The target is TsaB from an unclassified Helicobacter.

Target sequence: MNTQQHKCDICLISVSSPILLGIYIDNKLIKKFESIGKTSDILPQLFSEVMNEYCINRVFYANGPGNFSALKLTHIFLQTLSIINNIELFCVDSFYFTKDDFIEAYGRIHFLKENNDIKTIKLESKQNAVFKLPFVLDATRFSNSCFPLYILPATIGV

Starting nanobody, numbered sequentially along the chain: QVQLQESGGGLVQAGDSLRLSCAASGRSISDYLVGWFRQAPGKEREFVAASGSETDYADSVKGRFTISRNNAKNTVYLQMNSLKPEDTAVYYCVASTIVSDIRDIPRSSYAYWGQGTQVTVSS

Folding the sequences together gives this model.
């Protein structure tokens, strides 16, 4: 009897809360998951859920900026997953997934993207970015050279 | 394990308001997506409201019901205004670590349910 799991691609946004994971077939979003739990608990659960039903081909994800612990845990998890399961990784910065101008760093310090540079700015009040999974996965917007994008505030401690 | 206990149900007249509470214990609800479902006699459990990264409502309750939470009190609320006889049901609170569609009943391995509270709306 021939039994095959469907191949899929994954888009993962886990740079802060919430964690969003989308399942894509033929570059179209077919299912999504959301969690506000901790990255270290949620990523194994989400990928186990996907892998019960699908064979993952590629993972597209936000490599930052975002919460430093979330970025580190995501990087470690996906690198391990890629090696064990022979999965290709692709990444793009977090601003690709939001229409908002600012992403919270900590306190009133925020990330912003200007002229393809990501830097920090202090605002008068906290602003929350809303991240969304794309309906159509466009692989041309992603890089295959993926490292956590740690952006330190330039003005703190100097 | 989080444990949920609903309260605030009762018998009311059409047009009245009622506020349901769902007290959580064992764990903080701050890490959970929370929602309300209801079940009328002889019917399937149906979605009412959910609060996670976004808030959503069943079409039949939009504009009348409001979900909220207070993480410091570890409590979820459902404010029900302009109640109709069609709102008569047992109302269940749910907390889930992961949801696929916030309108769907979450998988039992990720979800914790209260025992329910009866709301009865007379004409």
């Amino acid at each position: 009897m021939n039994t095959q799991q469907h191949k899929c691609d994954i888009c993962l946004i886990s740079v802060s809360s919430p964690i969003l994971l989308g399942i894509y077939i033929d570059n179209k979003l077919i299912k999504k998951f959301e969690s506000i739990g901790k990255t270290s608990d949620i990523l194994p659960q989400l990928f186990s859920e996907v892998m019960n039903e699908y064979c993952i081909n590629r993972v597209f994800y936000a490599n930052g900026p975002g919460n430093f612990s979330a970025l580190k845990l995501t990087h470690i998890f996906l690198q391990t997953l890629s090696i064990i399961n022979n999965i290709e990784l692709f990444c793009v910065d977090s601003f690709y997934f939001t229409k908002d101008d600012f992403i919270e760093a900590y306190g009133r310090i925020h990330f912003l993207k200007e002229n393809n540079d990501i830097k920090t700015i202090k605002l008068e009040s906290k602003q929350n970015a809303v991240f969304k999974l794309p309906f159509v996965l466009d692989a041309t917007r992603f890089s295959n050279s993926c490292f956590p994008l740690y952006i330190l505030p330039a003005t703190i401690g100097v | 394990q989080v444990q949920l206990q609903e309260s605030g149900g009762g018998l009311v007249q059409a047009g009245d308001s009622l506020r349901l509470s769902c007290a959580a214990s064992g764990r903080s609800i701050s890490d959970y997506l929370v929602g309300w479902f209801r079940q009328a006699p002889g019917k399937e459990r149906e979605f009412v409201a959910a609060s996670g990264s976004e808030t959503d409502y069943a079409d039949s309750v939009k504009g009348r019901f409001t979900i909220s939470r207070n993480n410091a009190k570890n409590t979820v609320y459902l404010q029900m205004n302009s109640l109709k006889p069609e709102d008569t049901a047992v109302y269940y609170c749910v907390a889930s670590t992961i949801v696929s569609d916030i309108r769907d009943i979450p998988r039992s391995s990720y979800a914790y349910w209260g025992q329910g509270t009866q709301v009865t709306v007379s004409s």

Every structure and outcome here is computed, so each verdict rests on a prediction rather than an experiment.

## Trial 1: S30A and S100D

With S30A and S100D included, the binder is predicted to fall far behind its parent, the starting sequence. Its Ser30 only grazes target Ile36, but Ser100 in CDR3 hydrogen-bonds to the backbone of target Lys32 and rests against Phe33. The variant cannot be placed reliably on the target. We might suspect the new charge at position 100, but we cannot separate the two substitutions.

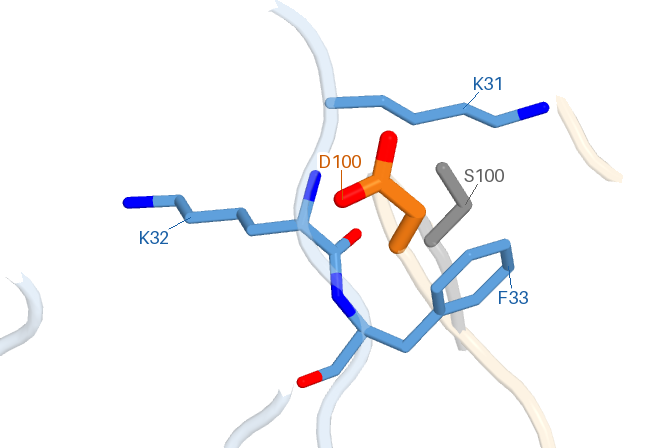
S100D, overlaid on the parent's pose near target Lys32 and Phe33, with the old side chain gray, the new one orange and target residues blue. Each close-up shows one of several predicted models, with close polar atoms joined by dashes; the text goes by what most predictions agree on, which may be fewer bonds.

## Trial 2: R107K

We can class R107K as neutral for predicted affinity. Binder Arg107 forms a salt bridge with target Glu49, whereas lysine finds no steady partner. The bridge from binder Asp31 to target Lys38 also goes, so neither seems essential. We keep the parent sequence.

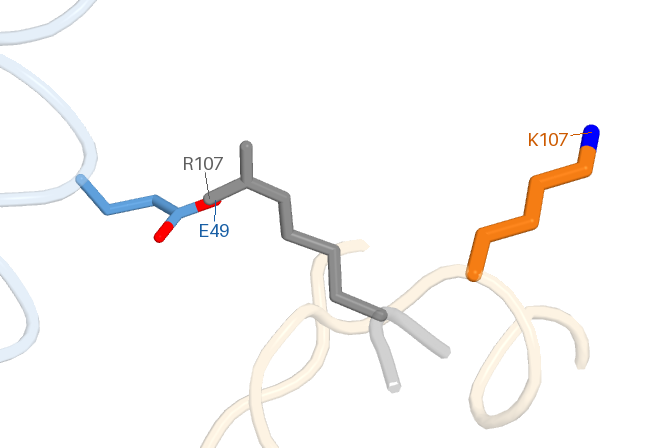
R107K beside target Glu49.

## Trial 3: V99T and S100N

The binder bearing V99T and S100N does far worse than the parent sequence in the prediction. The original residues hydrogen-bond to the backbone of a target strand, Val99 at Glu34 and Ser100 at Lys32. No dependable binding mode emerges afterward, perhaps because this strand pairing is disturbed.

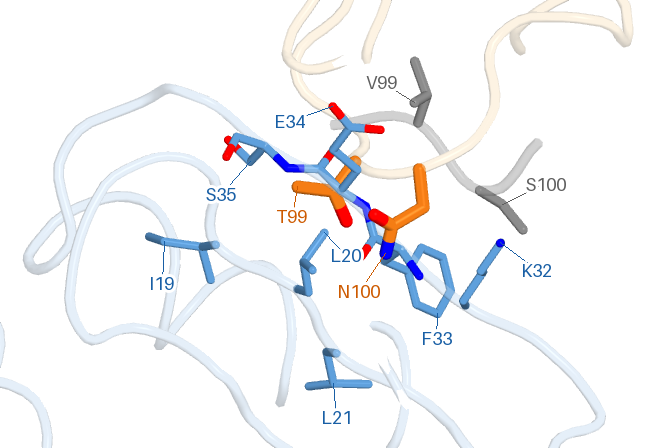
V99T and S100N, overlaid on the parent's pose along target Lys32 to Ser35.

## Trial 4: S100N and Y110N

S100N with Y110N earns a flag for a large predicted loss of affinity. Besides changing binder Ser100, this removes the Tyr110 ring, which lies against target Gln45 and Glu49 and hydrogen-bonds to the latter. We get no trustworthy complex. Every variant replacing Ser100 has fared badly, though always with a second substitution.

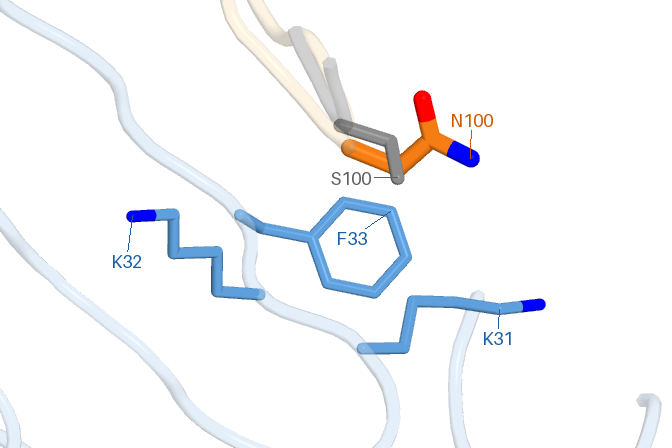
S100N near target Lys31, Lys32 and Phe33.

## Trial 5: V99L

With V99L in place, expect binding to track the parent sequence closely. Leucine keeps valine's hydrogen bond to target Glu34. That bond joins backbone to backbone, which probably explains why a larger aliphatic side chain is tolerated. Nearby contacts shift without net benefit, and valine stays.

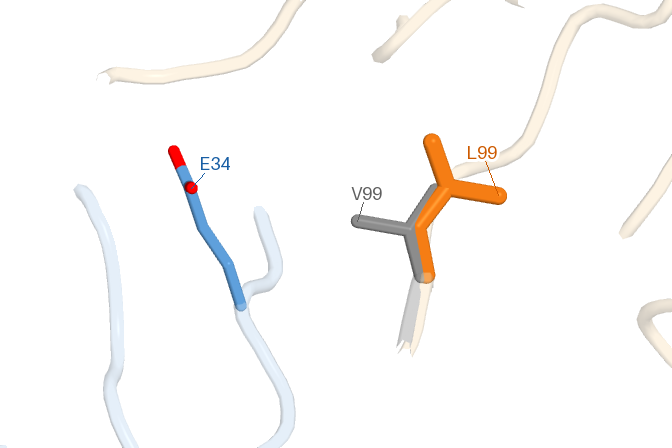
V99L beside target Glu34.

## Trial 6: D31S and Y110I

The pair D31S and Y110I is classed as reducing predicted affinity. Serine lacks the charge that binder Asp31 offers target Lys38, and isoleucine lacks the hydroxyl that Tyr110 offers target Glu49. Either could matter, and the variant's placement is too uncertain to tell us more.

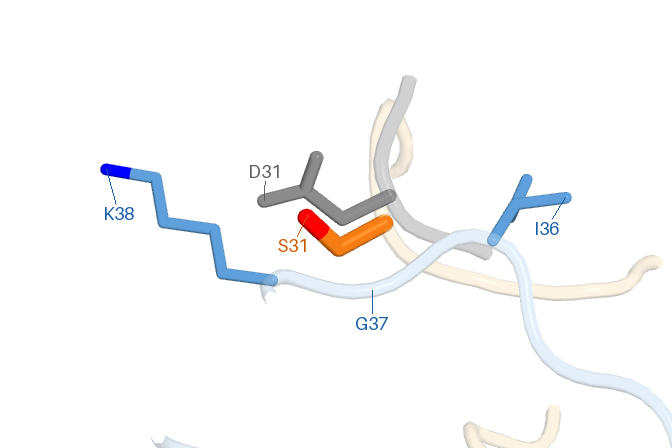
D31S near target Ile36, Gly37 and Lys38.

## Trial 7: G52R and S53K

The binder carrying G52R and S53K in CDR2 is modelled as performing like the parent sequence. Originally, its Gly52 just brushes target Glu34, while Ser53 hydrogen-bonds to that glutamate and touches target Pro18. Both new side chains form salt bridges with Glu34. The cost of desolvating and ordering two long, charged residues may cancel the attraction. Neither is kept.

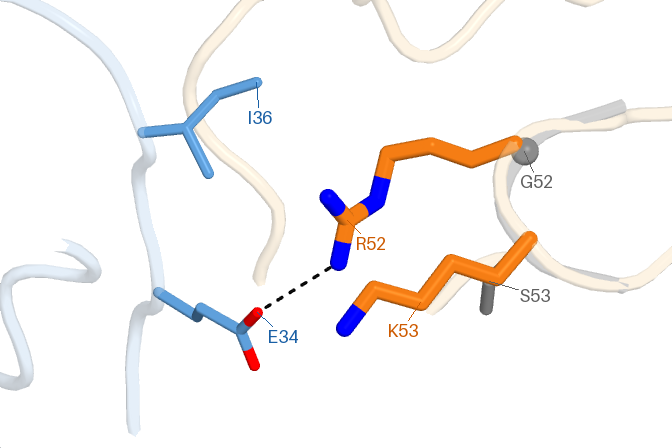
G52R and S53K near target Glu34 and Ile36, with the parent overlaid on the new pose.

## Trial 8: L33G and I98V

For L33G with I98V, the prediction flags a steep drop in affinity. Binder Leu33 lies against target Glu34 and Ile36, while Ile98 nestles among target Phe33, Ile42, Gln45 and Leu46. Both substitutions remove hydrophobic surface, a plausible reason why no convincing complex forms.

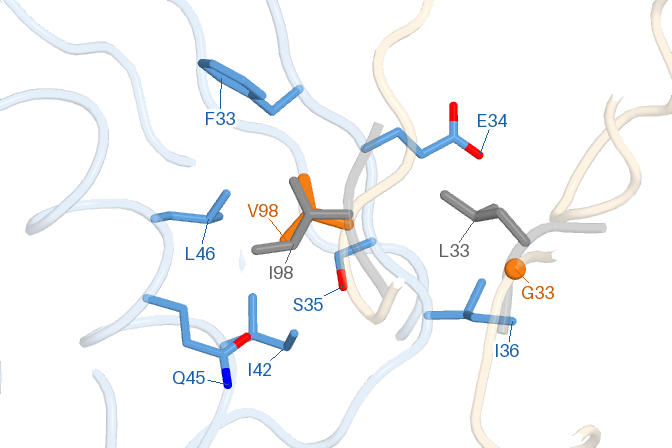
L33G and I98V with target Phe33 to Ile36, Ile42, Gln45 and Leu46.

## Trial 9: L33W

Given L33W, the binder is expected to outbind the parent sequence. Curiously, tryptophan only skims target Ile36, where leucine sat against both Ile36 and Glu34. The gains lie elsewhere: binder Asp31 meets target Gly37, binder Val99 leans on target Glu34, and binder Ser109 hydrogen-bonds to target Glu49, although some other packing is lost. The ring may resettle the loops, but its own contacts do not explain the result. This becomes our parent sequence.

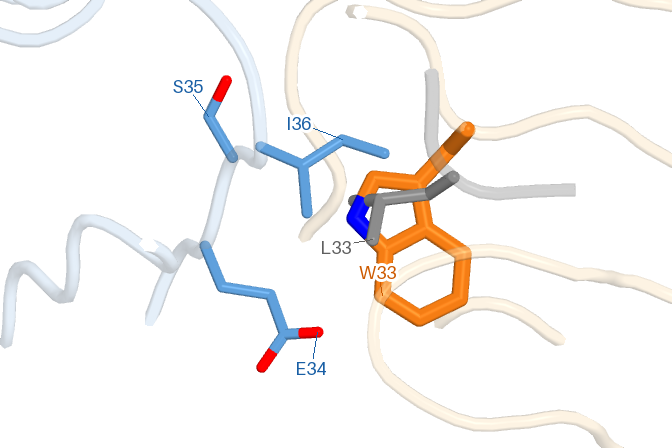
L33W beside target Glu34, Ser35 and Ile36.

## Trial 10: Y110Q

Y110Q falls in the class of predicted affinity losses. The binder's tyrosine rests against target Glu49, whereas glutamine hardly reaches target Gln45. Binder Ile98 also trades target Ile42 for Gln45, and Ser100 loses its bond to target Lys32. The ring may help seat CDR3, and we keep the parent sequence.

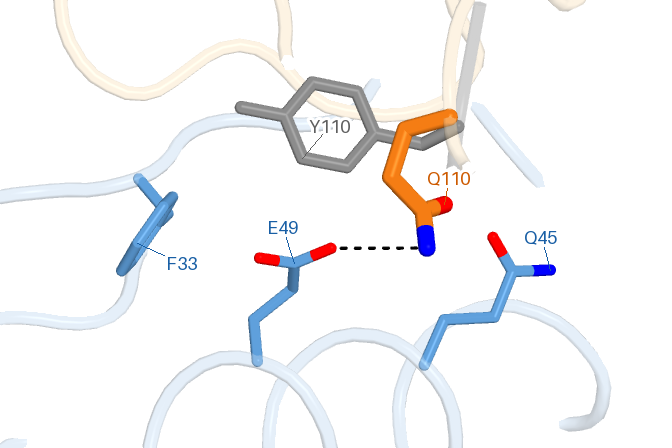
Y110Q near target Phe33, Gln45 and Glu49.

## Trial 11: D31E and T97W

The binder bearing D31E and T97W is predicted to underperform the parent sequence badly. In the parent, Asp31 fits against target Gly37 and Lys38, and Thr97 hydrogen-bonds to target Ser35 through its backbone and also to Gln45. Both replacements are larger, so crowding is plausible, but we have no reliable structure to check.

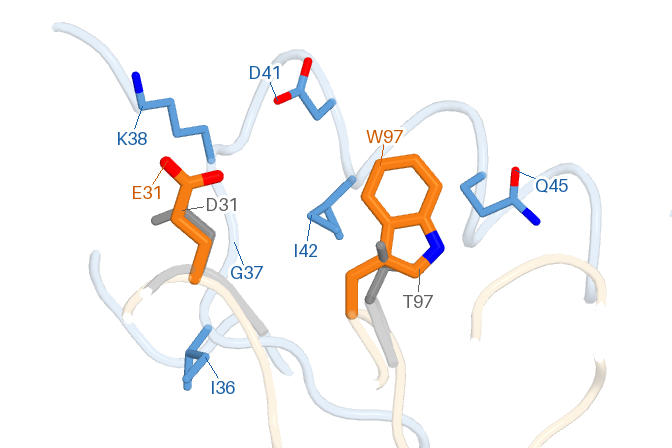
D31E and T97W near target Gly37, Lys38, Asp41, Ile42 and Gln45.

## Trial 12: W33Y and Y110Q

W33Y with Y110Q earns a flag for a predicted gain in affinity. Where tryptophan made only glancing contact, binder Tyr33 lies along target Glu34, Ser35 and Ile36 and hydrogen-bonds to Glu34. Binder Gln110 again gives up the packing against target Glu49. Because Y110Q alone is unfavorable on the same parent, we can credit Tyr33, whose smaller ring and hydroxyl seem to suit this partly polar surface. Both substitutions enter the parent sequence.

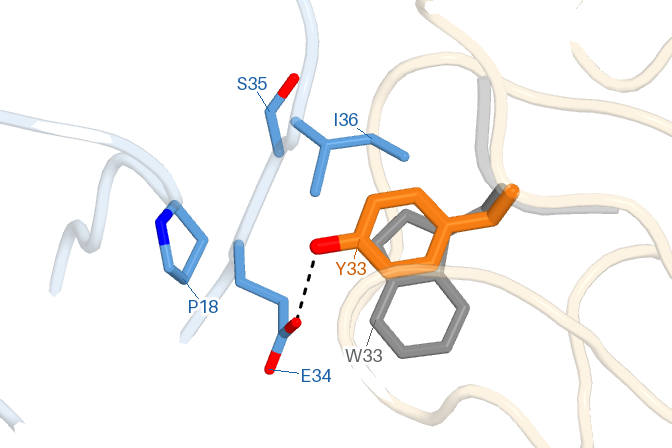
W33Y with target Pro18, Glu34, Ser35 and Ile36.

## Trial 13: G52F and I98D

As long as G52F and I98D are present, predicted binding trails the parent sequence by a wide margin. Binder Gly52 scarcely contacts target Ile36, but Ile98 sits against target Phe33, Gln45 and Leu46. The variant finds no credible placement. Burying a carboxylate in that largely nonpolar patch should be costly, though the added bulk at position 52 may contribute.

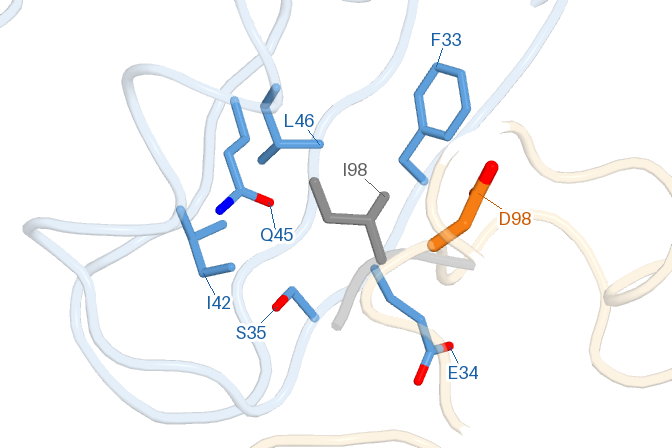
I98D, overlaid on the parent's pose among target Phe33, Ile42, Gln45 and Leu46.

## Trial 14: S30T and T97Y

We class S30T with T97Y as sharply reducing predicted affinity. Binder position 30 grazes target Ile36 either way. Tyr97 keeps the backbone bond to target Ser35, presses against Gly37, Asp41, Ile42 and Gln45, and hydrogen-bonds to Asp41 instead of Gln45. Meanwhile, binder Asp31 loses its salt bridge to target Lys38 but escapes the like charge of Asp41. These contacts do not readily explain so large a loss, and they remind us that touching more need not mean fitting better.

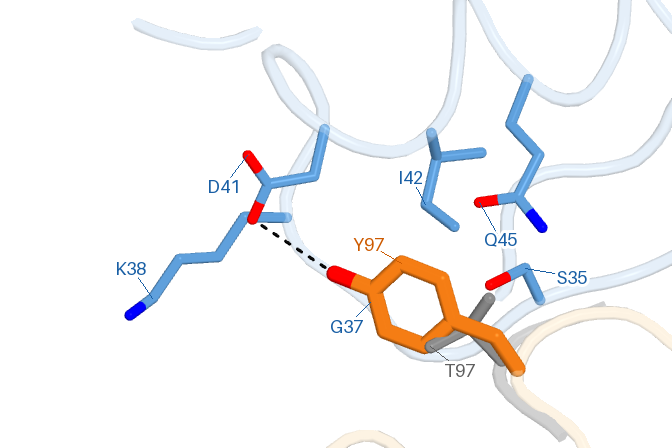
T97Y among target Ser35, Gly37, Asp41, Ile42 and Gln45.

## Trial 15: S53V and S109P

The binder carrying S53V and S109P is predicted to outperform the parent sequence. Its Ser53 hydrogen-bonds to target Glu34, while valine instead rests on target Pro18. Likewise, Ser109 hydrogen-bonds to target Glu49, while proline fits against target Phe33 and Glu49. Nonpolar packing may be worth more here than hydrogen bonds that compete with water. We cannot divide the credit, and both are kept.

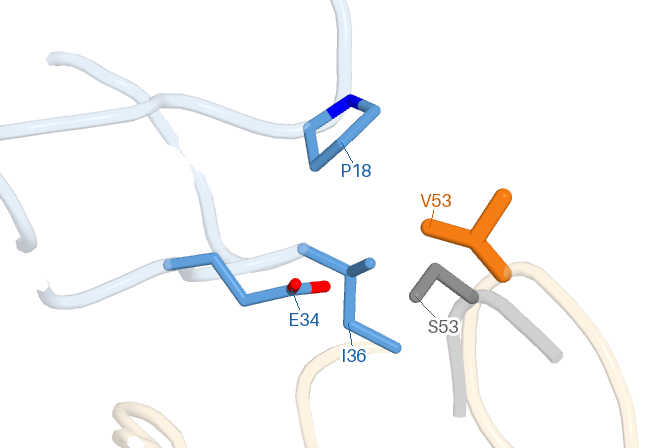
S53V near target Pro18, Glu34 and Ile36.

## What the predictions favor

The best design overall comes from trial 15. It carries L33Y, S53V, S109P and Y110Q, and is predicted to bind far better than the starting nanobody.

Final sequence: QVQLQESGGGLVQAGDSLRLSCAASGRSISDYYVGWFRQAPGKEREFVAASGVETDYADSVKGRFTISRNNAKNTVYLQMNSLKPEDTAVYYCVASTIVSDIRDIPRSPQAYWGQGTQVTVSS

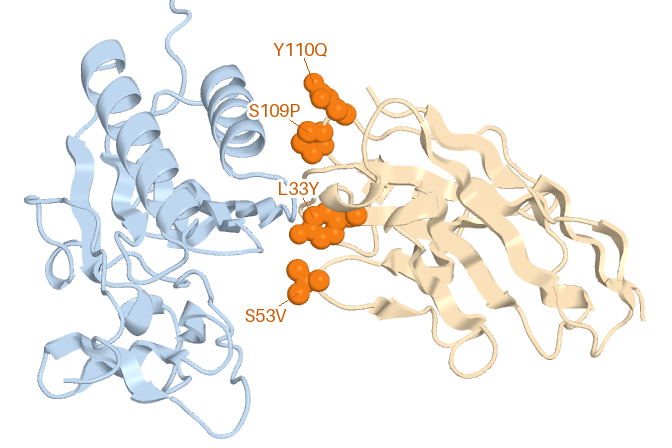
The whole final complex, with the target pale blue, the binder pale orange and side chains that differ from the start as orange spheres.

So what does this target want? The predictions favor a CDR3 laid along the target strand from Lys32 to Ser35. That means a compact Thr97, a hydrophobic Ile98 reaching between target Phe33 and the neighboring helix, valine or leucine at 99, and probably a small Ser100.

Around that core, they favor tyrosine at binder position 33, for packing and hydrogen bonding together, and the nonpolar pair Val53 and Pro109 against target Pro18 and Phe33. Binder Asp31 complements target Lys38, though that salt bridge appears dispensable. Gln110 looks like a passenger, since tyrosine does better in the only direct comparison.

Extra positive charge near target Glu34 brings no predicted gain. The changes to avoid, with the caution that each was tried only in a pair, are a bulky aromatic at binder position 97, a smaller or charged residue at 98, glycine at 33, and aspartate or asparagine at 100.